# Nanobody mutations at a helical site on nitric oxide dioxygenase

The site on *Reichenbachiella* nitric oxide dioxygenase poses a problem of mixed chemistry. Its largely helical surface places amides and charged groups beside methionine, leucine and aromatic side chains, so a binder must cover nonpolar patches while compensating polar groups for the water it displaces.

Target sequence: MTNTVAITPYNKKLVRATFWMVEPKADEAAEIFYTKLFEMSPELRPLFKGNMRDQGKRMMEMLSTVVKGLNTLDVLAPLVRSMGRRHVNYGIKTEHYNMAAAALMYSLKEELQENWNEEVESAWLEVYQTVSDIMQSA

Starting nanobody: QLQLVESGGGLVQAGGSMRLSCAASGSAFVLRSGWHRQAPGKQRELVAAIGPVTTTYDDSVKGRFTISRDNTKNTVYLQMNSLKVEDTAVYYCARQAVSNYKPTTYWGQGTQVTVSS

Folding the sequences together gives this model.
């Protein structure tokens, strides 16, 4: 049985607008994200074997795809599920997903500065909640 | 901060049914909710999980247990049918959450479910 929860049109708009502000500095956003993630969970660092700059670019490209496709997340679900399977293969566990949520919110807050507030944070958490749910179901 | 209140456990005959509830209060953003169980001498194991778009079940309970939620009551349920003696365990509800940039998994106190033959 599948439960369907829609991200509100208002929250989709907030996420798109704020991501557009972050996108020109995507490399910096990714660097902040991984720095924060590894601070919280040092045990994750050995699981990331490749070039971290390239990893950051792939992460930001996937995030861009999700943000641009917020109205069609059901069409994106197979891609998101595939990403979840790759994370399991790397050794990512369920408890790491809320750590990643915290690191992402921190990275966005640092990039957005005065454009970050509780409303924007809530919108991003709704998007992350949906995506991570699909990833964890793989 | 999030507080979880579990209810619904107890003694039931094999083949019977039981419904567990887990109500939450407080403020934290919940990514996924679930039920875990721990039988004597065993590790705590996931039984079922629910998020905004998916549900998952341990293979041992598929077709017998159903996880559901009521967002207006901030409550998650586990309907357990066709209960077996091996379902005997302490059942814990869990909420995977984030608050103030801090990840936390919140756990209930646990409720005993005992299935007699």
């Amino acid at each position: 049985m599948t439960n369907t929860v829609a991200i509100t049109p208002y929250n989709k708009k907030l996420v798109r607008a704020t991501f557009w502000m972050v996108e020109p500095k995507a490399d910096e956003a990714a660097e902040i994200f991984y720095t924060k993630l590894f601070e919280m969970s040092p045990e994750l660092r050995p699981l990331f074997k490749g070039n971290m700059r390239d990893q950051g670019k792939r992460m930001m490209e996937m995030l861009s795809t999700v943000v641009k496709g917020l109205n069609t997340l059901d069409v994106l679900a197979p891609l998101v599920r595939s990403m979840g399977r790759r994370h399991v293969n790397y050794g990512i566990k369920t408890e790491h997903y809320n750590m990643a949520a915290a690191a992402l919110m921190y990275s966005l807050k640092e990039e957005l500065q005065e454009n970050w507030n509780e409303e924007v944070e809530s919108a991003w958490l709704e998007v992350y909640q949906t995506v991570s749910d699909i990833m964890q179901s793989a | 901060q999030l507080q979880l209140v579990e209810s619904g456990g107890g003694l039931v005959q094999a083949g019977g049914s039981m419904r567990l509830s887990c109500a939450a209060s407080g403020s934290a953003f919940v990514l996924r909710s679930g039920w875990h169980r721990q039988a004597p001498g065993k590790q705590r194991e996931l039984v079922a999980a629910i998020g905004p778009v998916t549900t998952t079940y341990d293979d041992s309970v598929k077709g017998r247990f159903t996880i559901s939620r009521d967002n207006t009551k901030n409550t998650v349920y586990l309907q357990m049918n066709s209960l077996k003696v091996e379902d005997t365990a302490v059942y814990y509800c869990a909420r995977q959450a984030v608050s103030n940039y801090k990840p936390t998994t919140y756990w209930g106190q646990g409720t005993q479910v005992t299935v007699s033959s």

All structures and outcomes are computed rather than measured, with changes in binding inferred from how a model rates each variant's predicted interface. Each step is compared with the reference, the best design so far. Mutated positions belong to the nanobody, whose binding loops are CDR1 to CDR3, and numbering is sequential rather than by an antibody scheme.

## P to Y at position 52 and T to V at position 54

In CDR2, P52 rests against target Q129, T130 and D133, while the binder's T54 hydrogen-bonds to D133 and touches S137. Replacing them with tyrosine and valine has a strongly negative predicted effect. The variant cannot be placed reliably on the target. Added bulk or the lost threonine hydroxyl could be responsible.

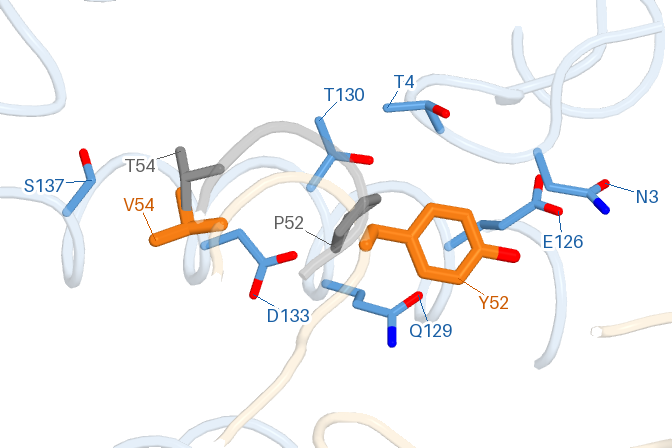
Y52 and V54 (orange) and the side chains they replace (gray) appear with target N3, T4, Q129, T130, D133 and S137 (blue). In every panel, a dashed line is a polar contact in that particular model; the text follows the consensus of the predictions, so the two can differ.

## V to F at position 53 and Y to R at position 101

Binder V53 contacts target T130, D133 and I134. In CDR3, Y101 lies against target M105, Y106, K109 and E121 and hydrogen-bonds to W116. Introducing phenylalanine and arginine is expected to hurt greatly. No dependable binding geometry emerges, so crowding at 53 and repulsion from target K109 remain conjectures.

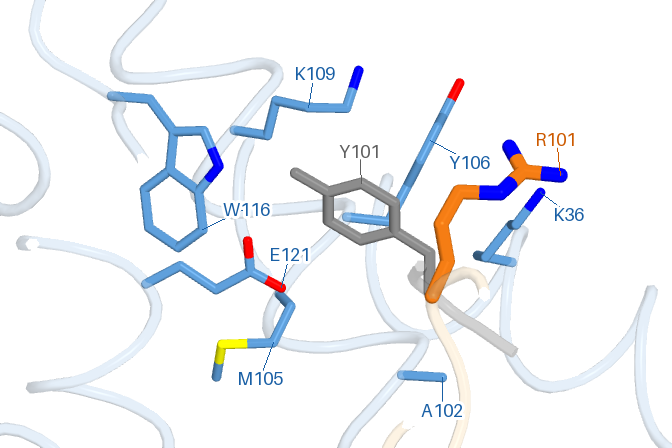
Y to R at position 101 is superimposed on the reference pose, near target M105, Y106, K109, W116 and E121.

## P to A at position 103

CDR3 residue P103 sits against target M40, N98, M99 and A102. With alanine there, the predicted effect is negative. The nanobody shifts, and the backbone of A103 bonds to that of target V5. Binder Q96 loses its hydrogen bonds to target T94 and Q136, and binder V53 leaves target I134. Proline's rigidity may help hold this reference in place.

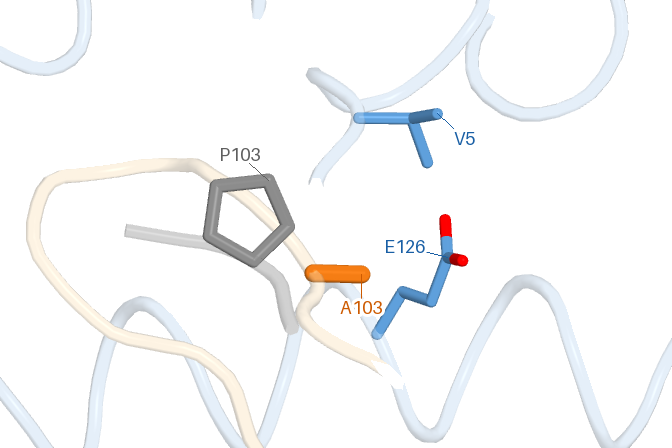
P to A at position 103 is shown near target V5 and E126, with the old binder superimposed on the new pose.

## I to Y at position 50 and Y to I at position 101

This step puts tyrosine at CDR2 position 50, which has no persistent target contact, and isoleucine in place of the ring beside target M105 and Y106. The predicted effect is strongly negative. The pose is too uncertain to interpret, although isoleucine cannot reproduce tyrosine's hydrogen bond to target W116.

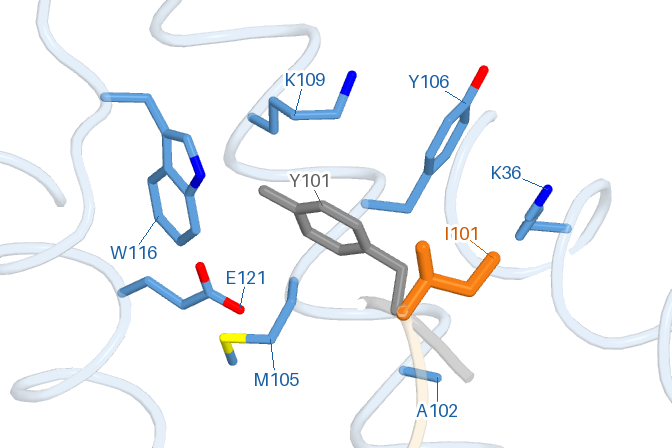
Y to I at position 101 is overlaid on the reference pose, beside target M105, Y106, K109 and W116.

## P to N at position 52

Asparagine alone now replaces the proline lying on target Q129, T130 and D133. The mutation is expected to help, and this variant becomes the reference. N52 hydrogen-bonds to target T130 and the backbone of V5, while its own backbone bonds to D133. Unlike proline, asparagine can donate hydrogen bonds, which probably suits this polar patch.

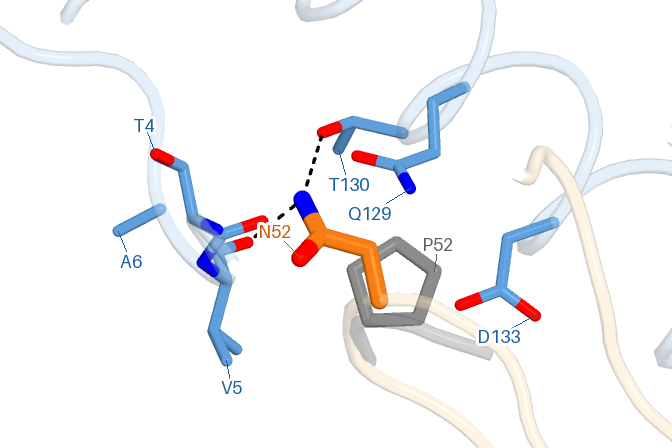
P to N at position 52 is shown with target V5, Q129, T130 and D133.

## Y to W at position 101 and P to L at position 103

Both mutations enlarge CDR3 residues, the tyrosine bonded to target W116 and the proline beside target M99 and A102. Together they are expected to hurt severely. W101 still touches target M105, Y106 and K109 but lacks the W116 bond, and L103 loses target A102. The nanobody moves, and its V30 and L31 lose contacts with target Q129. Extra bulk may displace it, though neither mutation can be singled out.

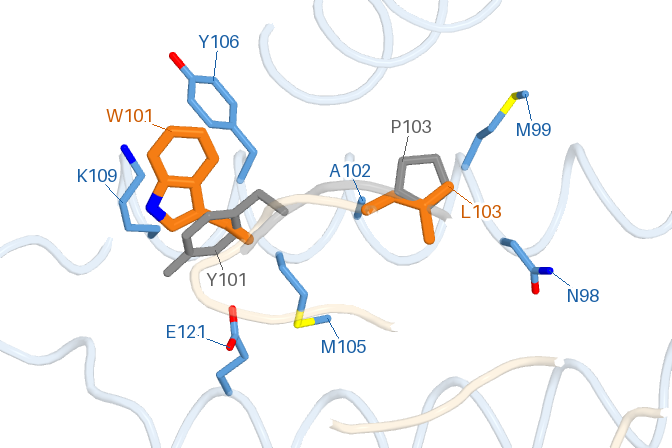
The substituted W101 and L103 appear with target N98, M99, A102, M105, Y106, K109 and E121.

## F to W at position 29 and T to S at position 56

In CDR1, F29 covers target L125, E126 and Q129, whereas CDR2's T56 only grazes target S137. For tryptophan and serine together, the predicted effect is negative. W29 trades target Q129 for S122, and S56 makes no lasting contact. The larger ring may fit less well, but its contribution is not isolated.

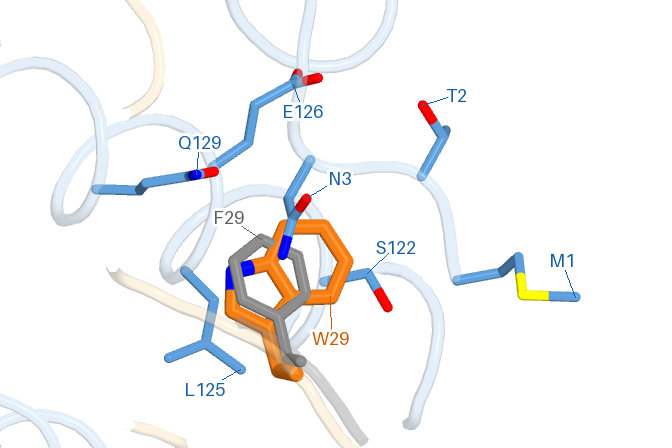
F to W at position 29 is shown against target S122, L125, E126 and Q129.

## P to A at position 103, alongside N52

Alanine again replaces the proline touching target M40, N98, M99 and A102, now in a binder carrying N52. Here the predicted effect is positive, and A103 joins the reference. It stays against target N98 and M99, while binder Q96 gains packing against target T94 and N98. The earlier alanine variant differs only at position 52, suggesting that N52 anchors the nanobody enough for a smaller residue to settle in place.

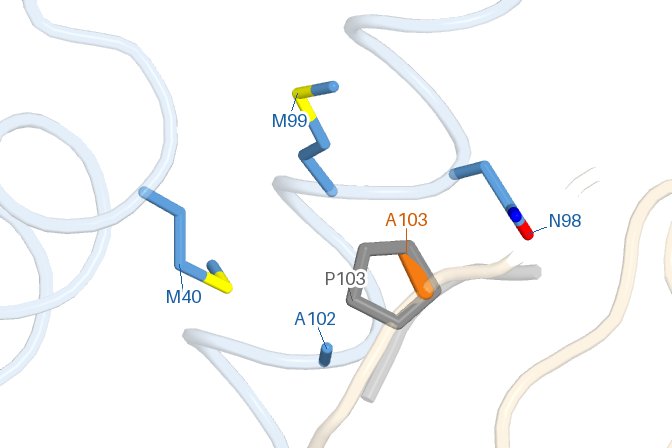
P to A at position 103 is shown with target M40, N98, M99 and A102.

## Y to D at position 101

Aspartate replaces the ring that contacts target M105, Y106 and K109 and bonds to W116. This is expected to hurt. D101 forms a salt bridge with target K109 but lies near the similarly charged E121. The ion pair apparently cannot repay that repulsion and the loss of tyrosine's contacts.

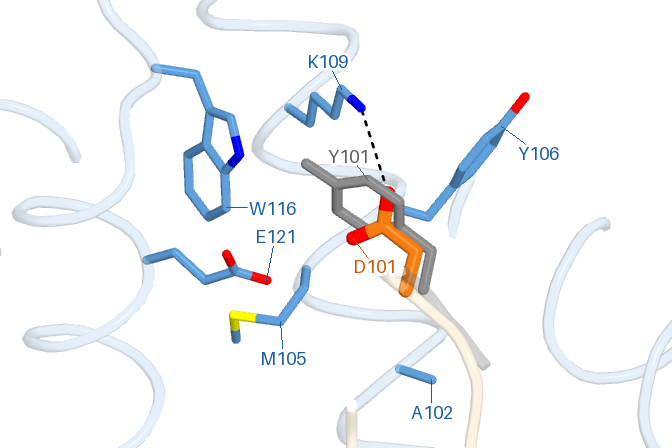
Y to D at position 101 is shown among target M105, Y106, K109, W116 and E121.

## T to I at position 104

In CDR3, T104 hydrogen-bonds to target N98 through its backbone. Isoleucine leaves predicted binding about the same, and the reference stands. I104 merely brushes N98, and contacts elsewhere are both gained and lost, perhaps cancelling out.

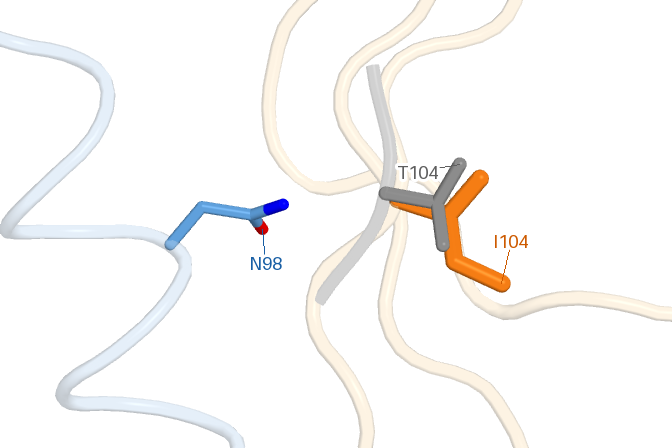
T to I at position 104 is shown beside target N98.

## T to N at position 104

The same threonine, bonded to target N98, next becomes asparagine. The predicted effect is neutral, so T104 stays. The backbone bond survives, and both substitutions suggest that this side chain matters little.

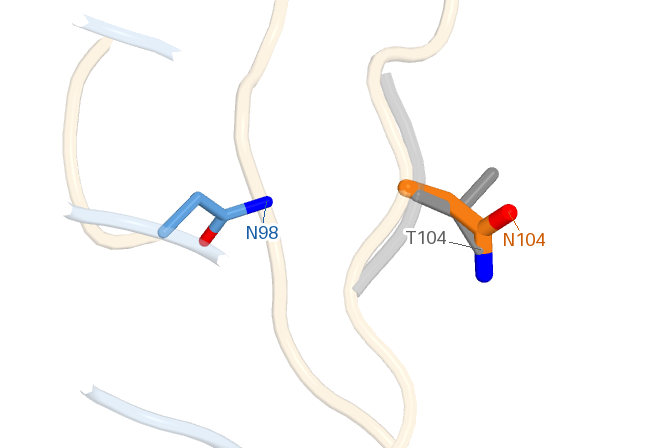
T to N at position 104 is shown beside target N98.

## N to Q at position 52 and Q to D at position 96

Binder N52 touches target Q129 and bonds to T130 and D133, while CDR3's Q96 rests on target T94 and N98. Changing them to glutamine and aspartate is expected to help, and both enter the reference. Q52 keeps the backbone bond to target D133 and packs against Q129 and T130, while D96 hydrogen-bonds to target N98 as binder A97 ceases to. Either new residue could account for the gain.

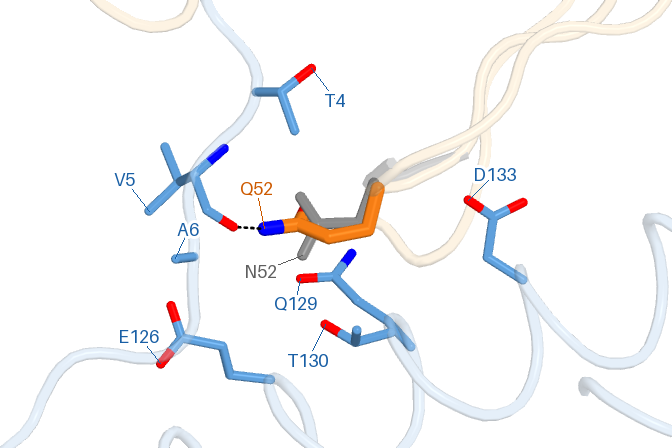
N to Q at position 52 is shown with target V5, Q129, T130 and D133.

## F to G at position 29

Glycine removes the ring spanning target L125, E126 and Q129. The predicted effect is negative. G29 retains only a glancing contact with target L125, which suggests that the ring buries useful nonpolar surface.

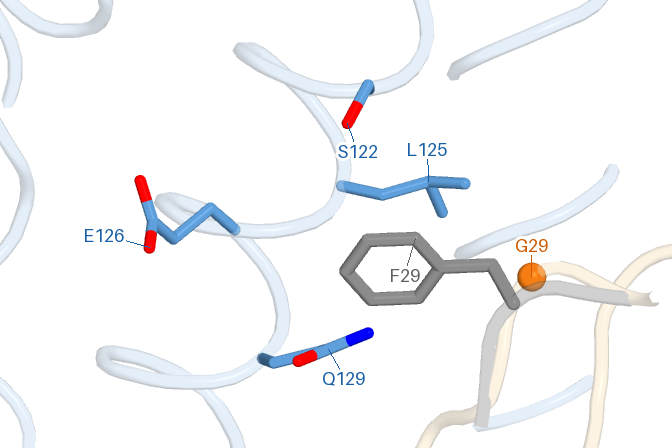
F to G at position 29 is shown near target S122, L125, E126 and Q129.

## D to Y at position 96

Tyrosine replaces the aspartate bonded to target N98. This is expected neither to help nor to hurt, and D96 remains. Y96 spreads over target T94, E95 and N98, so broader packing may offset the missing hydrogen bond.

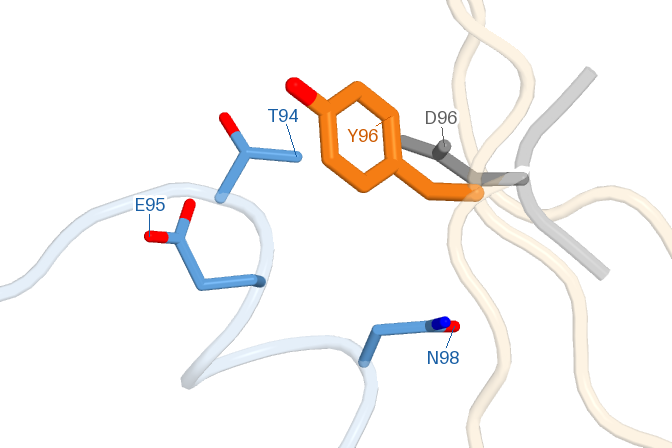
D to Y at position 96 is shown with target T94, E95 and N98.

## G to S at position 51 and T to R at position 54

In CDR2, G51 scarcely reaches target D133, which the binder's T54 holds through both backbone and hydroxyl. Substituting serine and arginine has a negative predicted effect. S51 gains a hydrogen bond to target D133, while R54 bonds to that residue's backbone and lies along target Q136 and S137. Losing threonine's close fit may outweigh these contacts, though serine could also contribute.

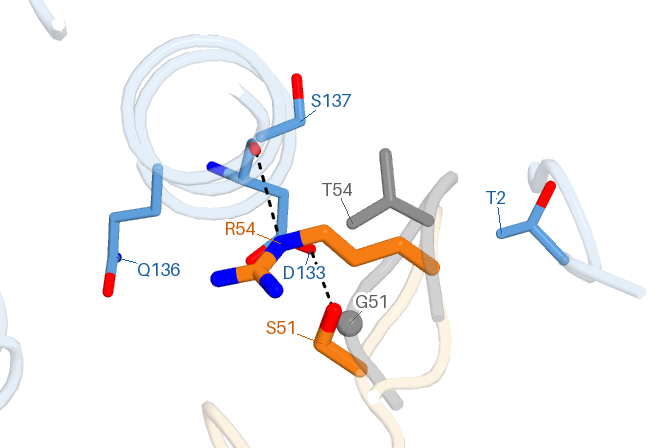
The substituted S51 and R54 appear with target T2, D133, Q136 and S137.

## The resulting design and the site's preferences

The best design carries P to Q at position 52, Q to D at position 96 and P to A at position 103. It is predicted to bind far better than the start, with a confidently modelled interface.

Final sequence: QLQLVESGGGLVQAGGSMRLSCAASGSAFVLRSGWHRQAPGKQRELVAAIGQVTTTYDDSVKGRFTISRDNTKNTVYLQMNSLKVEDTAVYYCARDAVSNYKATTYWGQGTQVTVSS

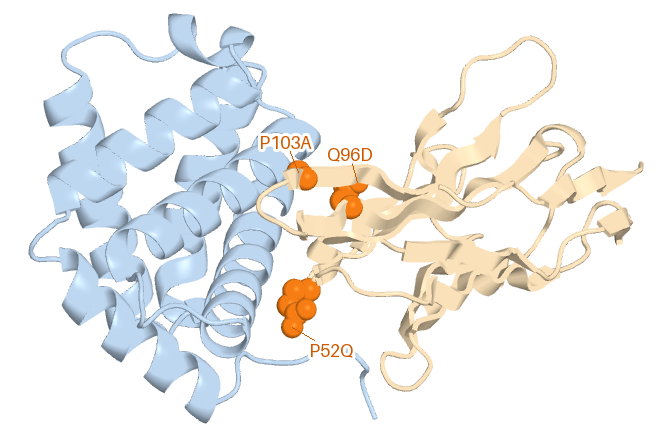
The final complex shows the target in pale blue, the nanobody in pale orange and the side chains that differ from the start as orange spheres.

The predictions favor a polar network around target D133, supplied by a salt bridge from binder R32, the backbone of positions 52 to 54 and the T54 hydroxyl. An amide side chain suits position 52. Aromatic residues cover the nonpolar patches, with binder F29 on target L125, and binder Y101 on target M105 and Y106 while bonding to W116.

Near target N98, alanine is favored at binder position 103, but only once proline at 52 has been replaced. Position 96 accepts aspartate or tyrosine, and 104 tolerates polar or nonpolar residues. The predictions argue against removing the rings at 29 and 101. They also disfavor bulkier residues at 29, 53, 54, 101 and 103, and tyrosine at 52, although that evidence comes entirely from paired mutations.